Target, a tail fiber protein from Treponema: MGLKSKIDEQLLEVQKNLPSTLNPDDALTNKNWNCVVASIKAIYEALQAAASTPPSIPPIGFLYTRFPGMPLPWEQFTDTAPVEWKNLHEKYPGTFLRLAGGNASAFSGSGSVSYDSGVRGNGGGQIDAMQRHTHSYTYEGSNGVGSTKGVDAQYQWQQENKSSTTGSASGRETEETRPKNITVEMYLFVGQ

Starting design, a 64-residue minibinder: SDYLDLFSSLFKLAKSPDGRSARRLAERLEDLKEYFERKGGPEAEELAREISKVIDLLRKIARR

Predicted structure:
């Protein structure tokens, strides 16, 4: 089913051919020497693959954006524990990030976020909204001031403001206005 | 101090990389490098250079 690991073979050679310690005063035999050289070269080759793996610990402040199917941050950075990661999507669920300035709410330096309904508020966040707009139209209607047959000829057809509703939007509609999106998780490495 | 323990630990690290272990083992390999630097001669100096390459990889693993 498989060959013995080259690692196991090299460790056996270490056991056979190297003393447990190296004293600077001891003479090295050719067997001692060749075994150390072979071991170091084998270790180097084994570690080259490991050196191309992702880092085991990220720096404080590292932002891990987890797309569908990606490992958890502590599975990716194996020297970290779950408690060293702050779950940002739990703190700010369902939000889109917006750069400060313009019509964005003022940045919250305190870390408390409330969601403003308008523009340029101070809460640090904004709920969904539709841009204010209107549609104009005209039509003629009557509020009983139109003529009755023959008797009230002096009555004039008067235009009155009437209102109605349009039909539903065409295309996709739902409970919120939103772009096409994908759900991600987001974690911040804070250490302990 | 036991070579079997040291080399076994290094091979284990290669199979399951870990930054803290990489840092610790790099320090142990510095001692081994110094041993061969003190022993001297062209063959010991060449081995010290090979050990230094391993230490560089361990430092890279520790930083990642």
């Amino acid at each position: 089913m498989g060959l013995k690991s080259k690692i196991d073979e090299q460790l056996l050679e270490v056991q056979k051919n190297l003393p447990s310690t190296l004293n600077p005063d001891d003479a090295l035999t050719n067997k001692n020497w060749n075994c150390v050289v072979a071991s170091i070269k084998a270790i180097y080759e084994a570690l080259q693959a490991a050196a191309s793996t992702p880092p085991s610990i990220p720096p404080i402040g590292f932002l891990y954006t987890r797309f569908p199917g990606m490992p958890l941050p502590w599975e990716q950075f194996t020297d970290t524990a779950p408690v060293e990661w702050k779950n940002l999507h739990e703190k700010y669920p369902g939000t889109f990030l917006r750069l400060a300035g313009g019509n964005a709410s003022a940045f919250s330096g305190s870390g408390s976020v409330s969601y403003d309904s308008g523009v340029r508020g101070n809460g640090g966040g904004q709920i969904d909204a539709m841009q204010r707009h209107t549609h104009s139209y005209t039509y003629e209607g009557s509020n009983g001031v139109g003529s009755t047959k023959g008797v009230d000829a002096q009555y004039q057809w008067q235009q009155e403001n009437k209102s109605s509703t349009t039909g539903s939007a065409s295309g996709r509609e739902t409970e919120e206005t939103r772009p096409k999106n994908i759900t991600v998780e987001m974690y911040l490495f804070v250490g302990q | 101090s036991d070579y079997l323990d040291l080399f076994s630990s290094l091979f284990k690290l290669a199979k399951s990389p870990d930054g803290r272990s990489a840092r610790r083992l790099a320090e142990r390999l510095e001692d081994l490098k110094e041993y061969f630097e003190r022993k001297g001669g062209p063959e010991a100096e060449e081995l010290a250079r090979e050990i230094s390459k391993v230490i560089d990889l361990l430092r890279k693993i520790a930083r990642r």

The site comprised a helical stretch of the target around I7–V14, a loop around L18–L28, and a second helical stretch around W33–A51. The binder's first helix lay across both stretches, its second reached the loop, and its third ran along target W33, I40, Y44 and L47. All structures and binding outcomes here were computed, with no affinity measurements behind them.

## Mutant 1: K53N

K53N left predicted binding essentially unchanged. In the binder's third helix, the shorter, neutral asparagine met target Y44 as lysine had, suggesting that this contact did not need a charge. The starting design remained the parent sequence.

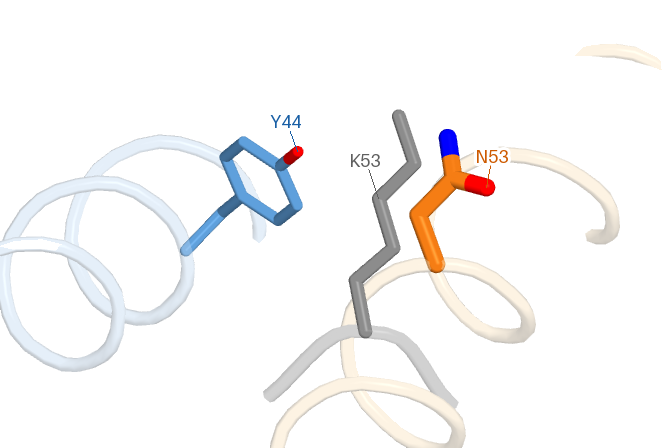
K53N beside target Y44, with the old side chain gray, the new one orange and target residues blue. Dashes in these pictures mark polar contacts in a single prediction; the description keeps to bonds found in a majority of the models.

## Mutant 2: R20H

R20H made no appreciable difference to predicted binding and was not kept. In the second helix, arginine had hydrogen-bonded to the backbone of target D79, whereas histidine found no lasting partner. That bond appeared dispensable.

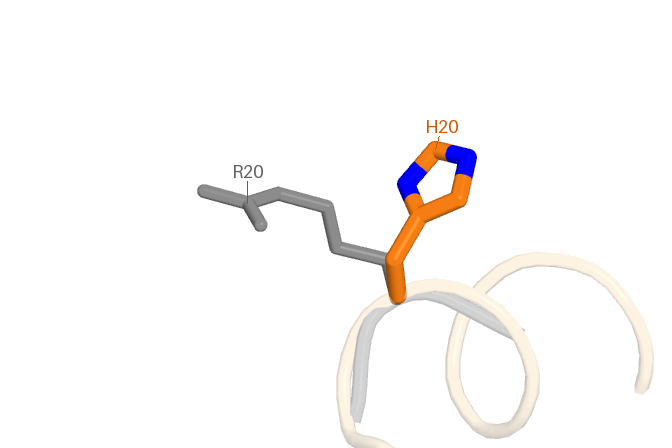
R20H, with the old binder overlaid on the new pose and no target residue near enough to draw.

## Mutant 3: F11W, P17L

With F11W and P17L, predicted binding was much weaker, and the binder could not be placed reliably. First-helix F11 had nestled among target I7, Q10, L11, A42, I43 and A46, while loop residue P17 had touched target A50. Tryptophan may have been too bulky, or losing proline may have altered the loop. Both mutations were dropped.

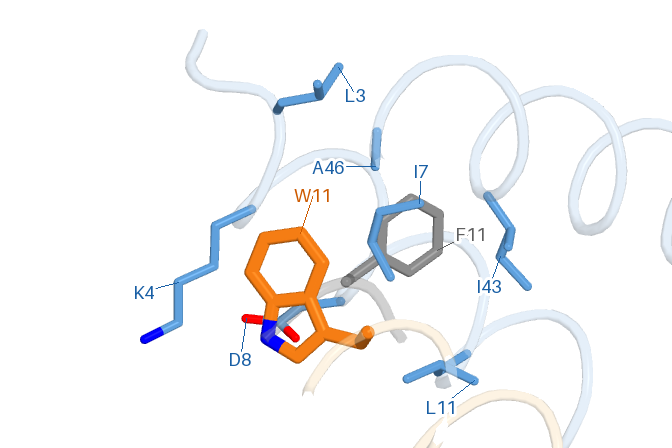
F11W among target I7, L11, I43 and A46.

## Mutant 4: L57V

L57V strengthened predicted binding. Valine preserved leucine's third-helix contacts with target Y44, L47 and Q48. Elsewhere, binder Y3 reached target P19 and binder L32 reached target L22, so the smaller hydrophobic side chain may have let the binder settle more closely. This mutant became the parent sequence.

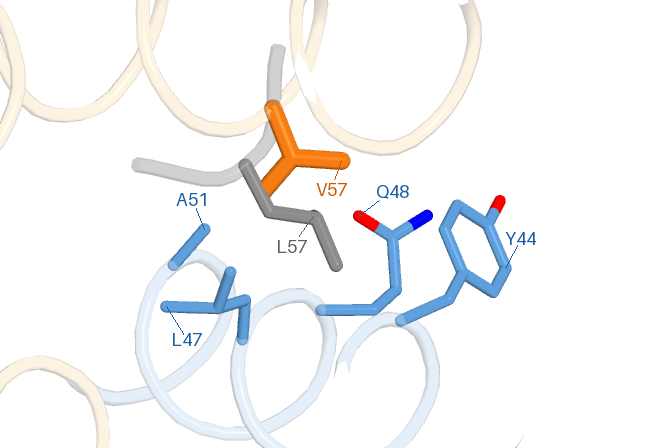
L57V with target Y44, L47, Q48 and A51.

## Mutant 5: A14V, E50L, I61A

Together, A14V, E50L and I61A weakened predicted binding sharply and were discarded. First-helix V14 still met target A46 and L47. In the third helix, L50 lay against target I40, K41 and Y44, where glutamate had only grazed I40, but A61 lost target A51. Crowding at position 14 or a gap at 61 could have outweighed the added packing.

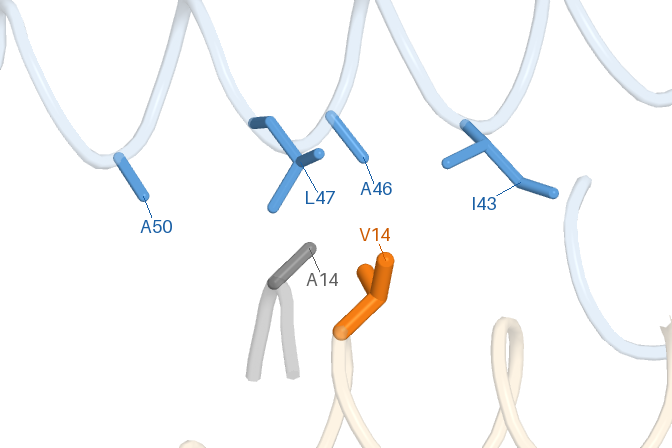
A14V with target I43, A46, L47 and A50.

## Mutant 6: D2S

Predicted binding held level with D2S, and the parent sequence stood. Near the binder's N-terminus, aspartate had touched target T21 and hydrogen-bonded to the backbone at S20 and L22. Serine simply rested against S20, suggesting that those bonds contributed little overall.

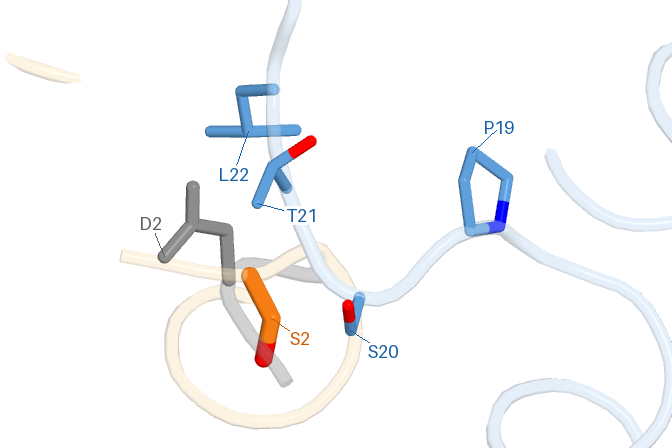
D2S beside target P19, S20, T21 and L22.

## Mutant 7: D2S, Y3F

D2S combined with Y3F gave stronger predicted binding. Opening the first helix, tyrosine had contacted target L18, P19 and L22. Phenylalanine gave up P19, added N23, P24, L28 and V36, and formed a backbone hydrogen bond with L22, while the backbone of binder S2 bonded to target N23.

Because D2S alone had been neutral, the gain pointed to Y3F, at least alongside serine. Removing the hydroxyl probably suited the ring to these largely nonpolar surroundings. Both mutations entered the parent sequence.

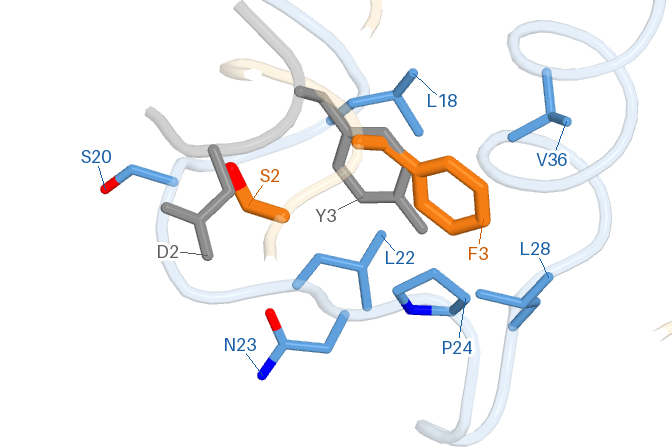
Y3F and D2S with target L22, N23, P24, L28 and V36.

## Mutant 8: L32I, K53E, V57N

Predicted binding fell steeply with L32I, K53E and V57N, which were not retained. The pose shifted: second-helix position 32 lost target P24, position 53 lost target Y44, and N57 merely brushed Y44, leaving L47 and Q48. A polar amide plausibly suited this patch less than valine, although no mutation was tested separately.

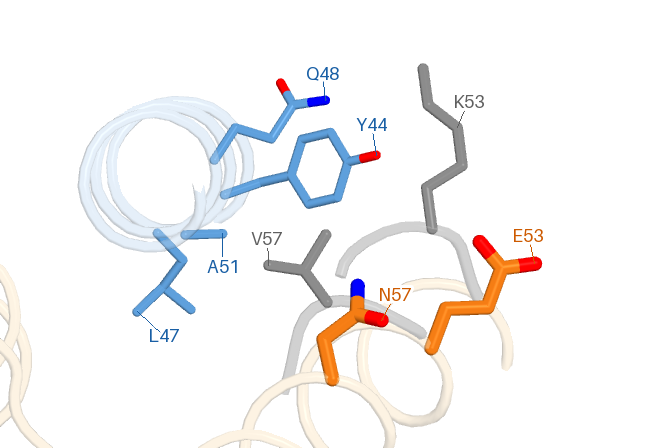
V57N and K53E with target Y44, L47, Q48 and A51.

## Mutant 9: L4M, S8V, L47A

L4M, S8V and L47A produced stronger predicted binding. In the first helix, flexible M4 added target L18 to leucine's contacts with V14, Q15 and S20, while V8 remained peripheral. Third-helix A47 kept target W33 but relinquished V37 and I40. Binder F11 also gained target V14 and A46, consistent with reseating of the helices. No single mutation could be credited, and all three joined the parent sequence.

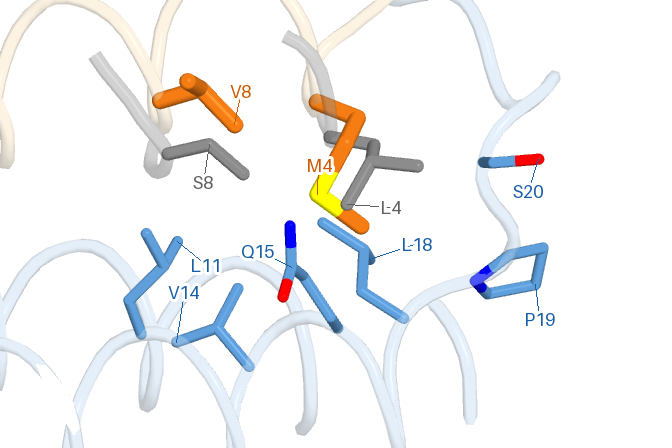
L4M and S8V with target L11, V14, Q15, L18 and S20.

## Mutant 10: S1A

S1A had little effect on predicted binding and was not adopted. Either terminal residue only skimmed target N23 and P24, so the hydroxyl apparently mattered little.

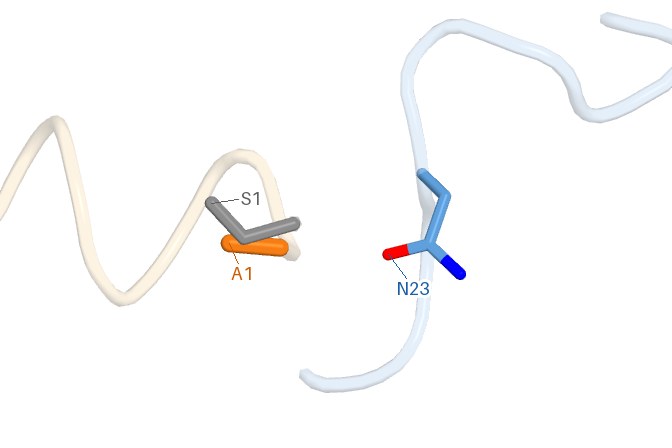
S1A near target N23.

## Mutant 11: F11L, L32R, A44M

Much weaker predicted binding followed F11L, L32R and A44M, and the parent sequence was kept. Leucine at binder position 11 lost target I7, A42 and A46, suggesting that it underfilled the ring's pocket. Binder R32 and third-helix M44 still met target P24 and W33, respectively, but their charge or bulk may also have contributed.

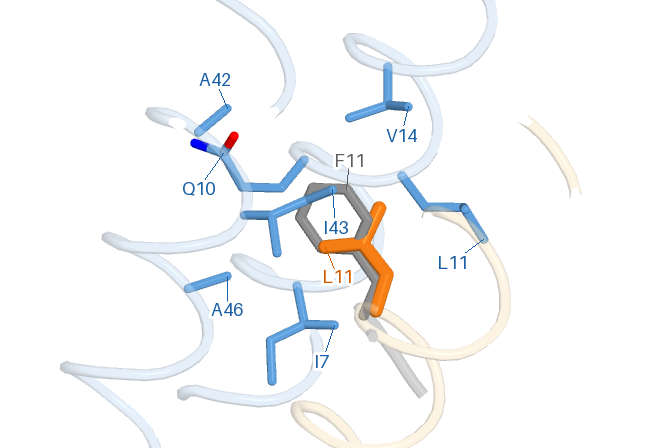
F11L among target I7, Q10, L11, V14, A42, I43 and A46.

## Mutant 12: E46R, L58M

The third-helix pair E46R and L58M greatly weakened predicted binding and was set aside. Arginine stayed against target V37 but lost glutamate's salt bridge to target K41, putting like charges near each other. Methionine preserved the contact with target L47. Charge reversal was a plausible but unisolated cause, and binder S2 and F3 also lost their hydrogen bonds to the target loop.

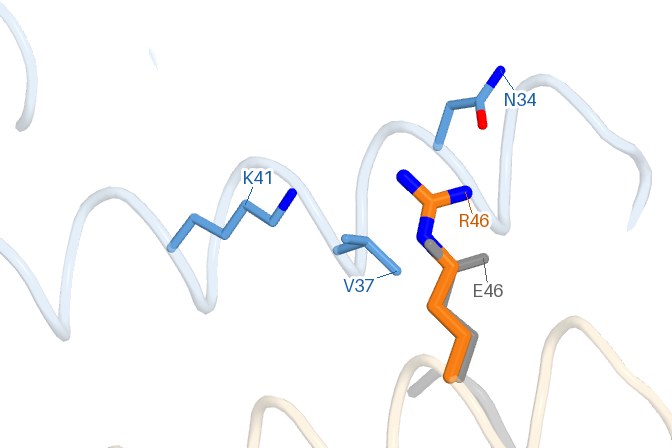
E46R with target N34, V37 and K41, the old binder overlaid on the new pose.

## Mutant 13: L58H

L58H alone made predicted binding far weaker, so leucine stayed. It had rested against target L47, whereas histidine held no consistent contact, and binder contacts with target N23, P24 and W33 were lost too. The more polar ring probably fitted this hydrophobic spot poorly.

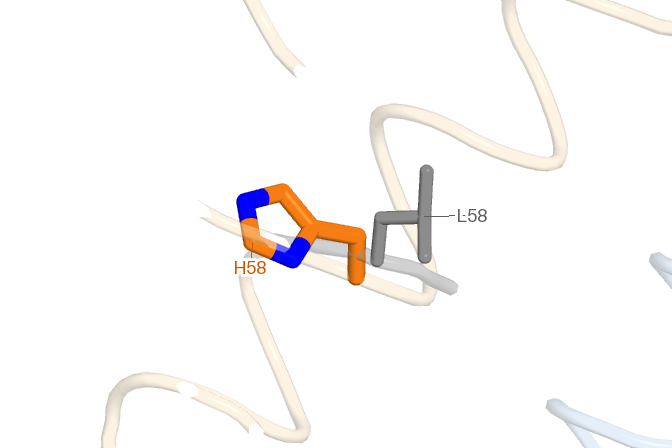
L58H, with the old binder overlaid on the new pose and no target residue within drawing range.

## Mutant 14: S2E, A44G

With S2E and A44G, predicted binding dropped markedly, and neither was carried forward. E2 bonded to the target backbone at S20 and L22 instead of to N23, and binder F3 lost target N23 and P24. G44 scarcely reached target W33. Glycine may have loosened both that contact and its helix, although the rearranged N-terminus offered another explanation.

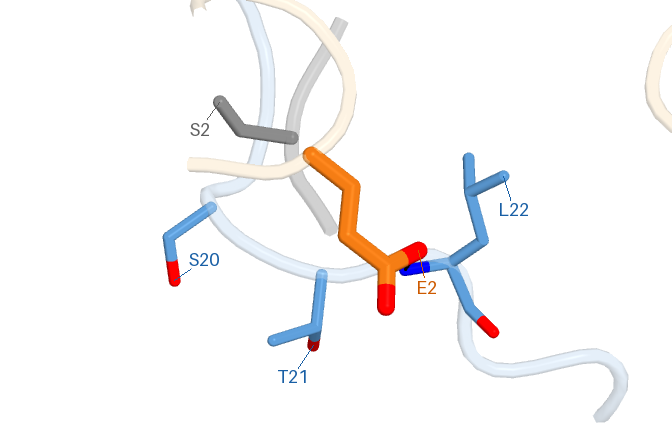
S2E with target S20, T21 and L22, the old binder overlaid on the new pose.

## Mutant 15: S2R, F11M, Y35F

S2R, F11M and Y35F yielded much weaker predicted binding and were rejected. R2 retained the backbone bond to target N23, and second-helix F35 still touched target P24 and D25. M11, however, lost target L11, V14, A42 and A46. Poorer filling of the pocket was again a likely, though unproven, cause.

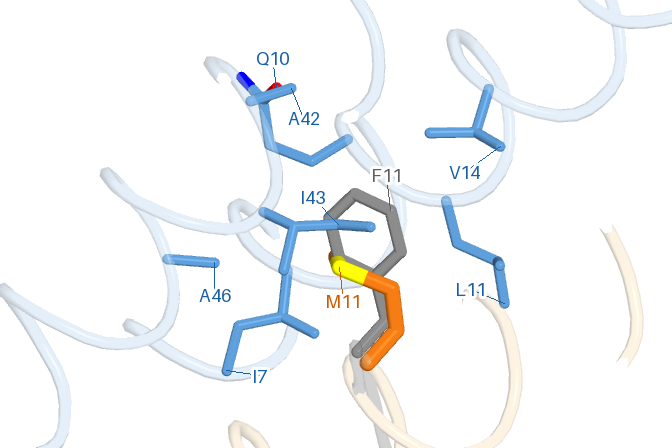
F11M among target I7, Q10, L11, V14, A42, I43 and A46.

## Mutant 16: E43N

Predicted binding was about the same with E43N, which was not kept. This third-helix residue stayed against target W33 and added a hydrogen bond to target N30, perhaps too exposed to water to help.

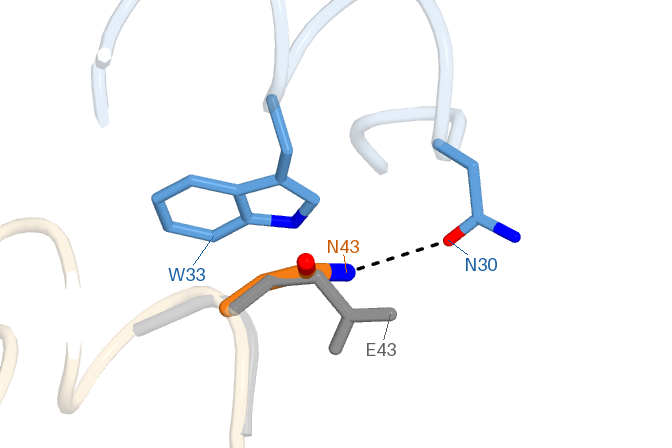
E43N with target N30 and W33.

## Mutant 17: I51M

I51M neither strengthened nor weakened predicted binding appreciably, and the parent sequence stood. Both third-helix side chains lay against target I40, which apparently accepted either hydrophobic shape.

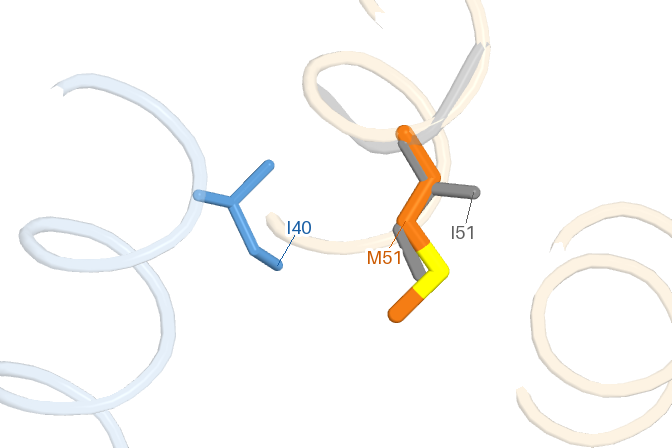
I51M beside target I40.

## Mutant 18: E43L

E43L also left predicted binding level and was not adopted. Leucine touched target N30 as well as W33. Charged, polar and nonpolar residues had thus performed alike here, suggesting a tolerant edge position.

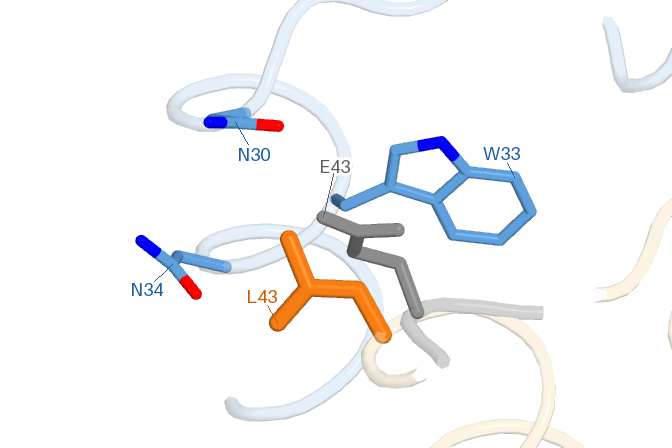
E43L with target N30, W33 and N34.

## Final design and site preferences

The best design was mutant 9, carrying D2S, Y3F, L4M, S8V, L47A and L57V. Its interface was modelled with confidence, and its predicted binding was much stronger than that of the starting design.

Final sequence: SSFMDLFVSLFKLAKSPDGRSARRLAERLEDLKEYFERKGGPEAEEAAREISKVIDVLRKIARR

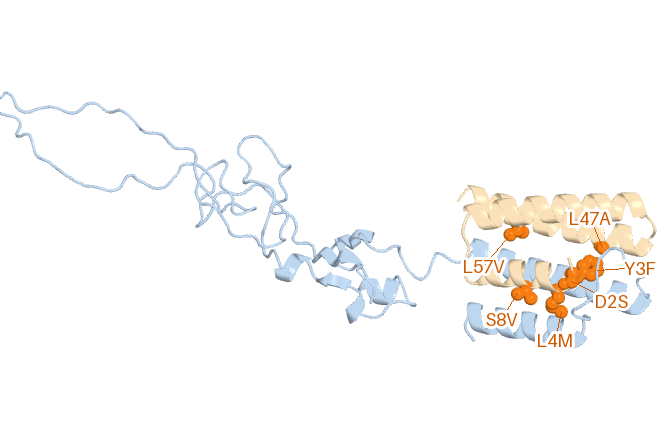
The final complex, with the target pale blue, the binder pale orange and side chains changed from the start as orange spheres.

The predictions favored well-fitted hydrophobic side chains at the main contacts: binder F3 against the target's L22–L28 loop, V57 against target Y44, L47 and Q48, and L58 against target L47. Binder F7 and F11 covered the surface around target I43. Every replacement of F11 came with much weaker predicted binding, though always alongside other mutations.

Less directly, the predictions favored binder M4, V8 and A47 as a set, A44 against target W33, and an acidic residue at position 46 opposite target K41. Binder positions 1, 20, 43, 51 and 53 tolerated the single substitutions tried, and an extra hydrogen bond did not itself improve predicted binding. The clearest change to avoid was histidine at binder position 58. Combined mutants also argued against resizing F11, making position 57 polar, reversing the charge at 46, or placing glycine or methionine at 44.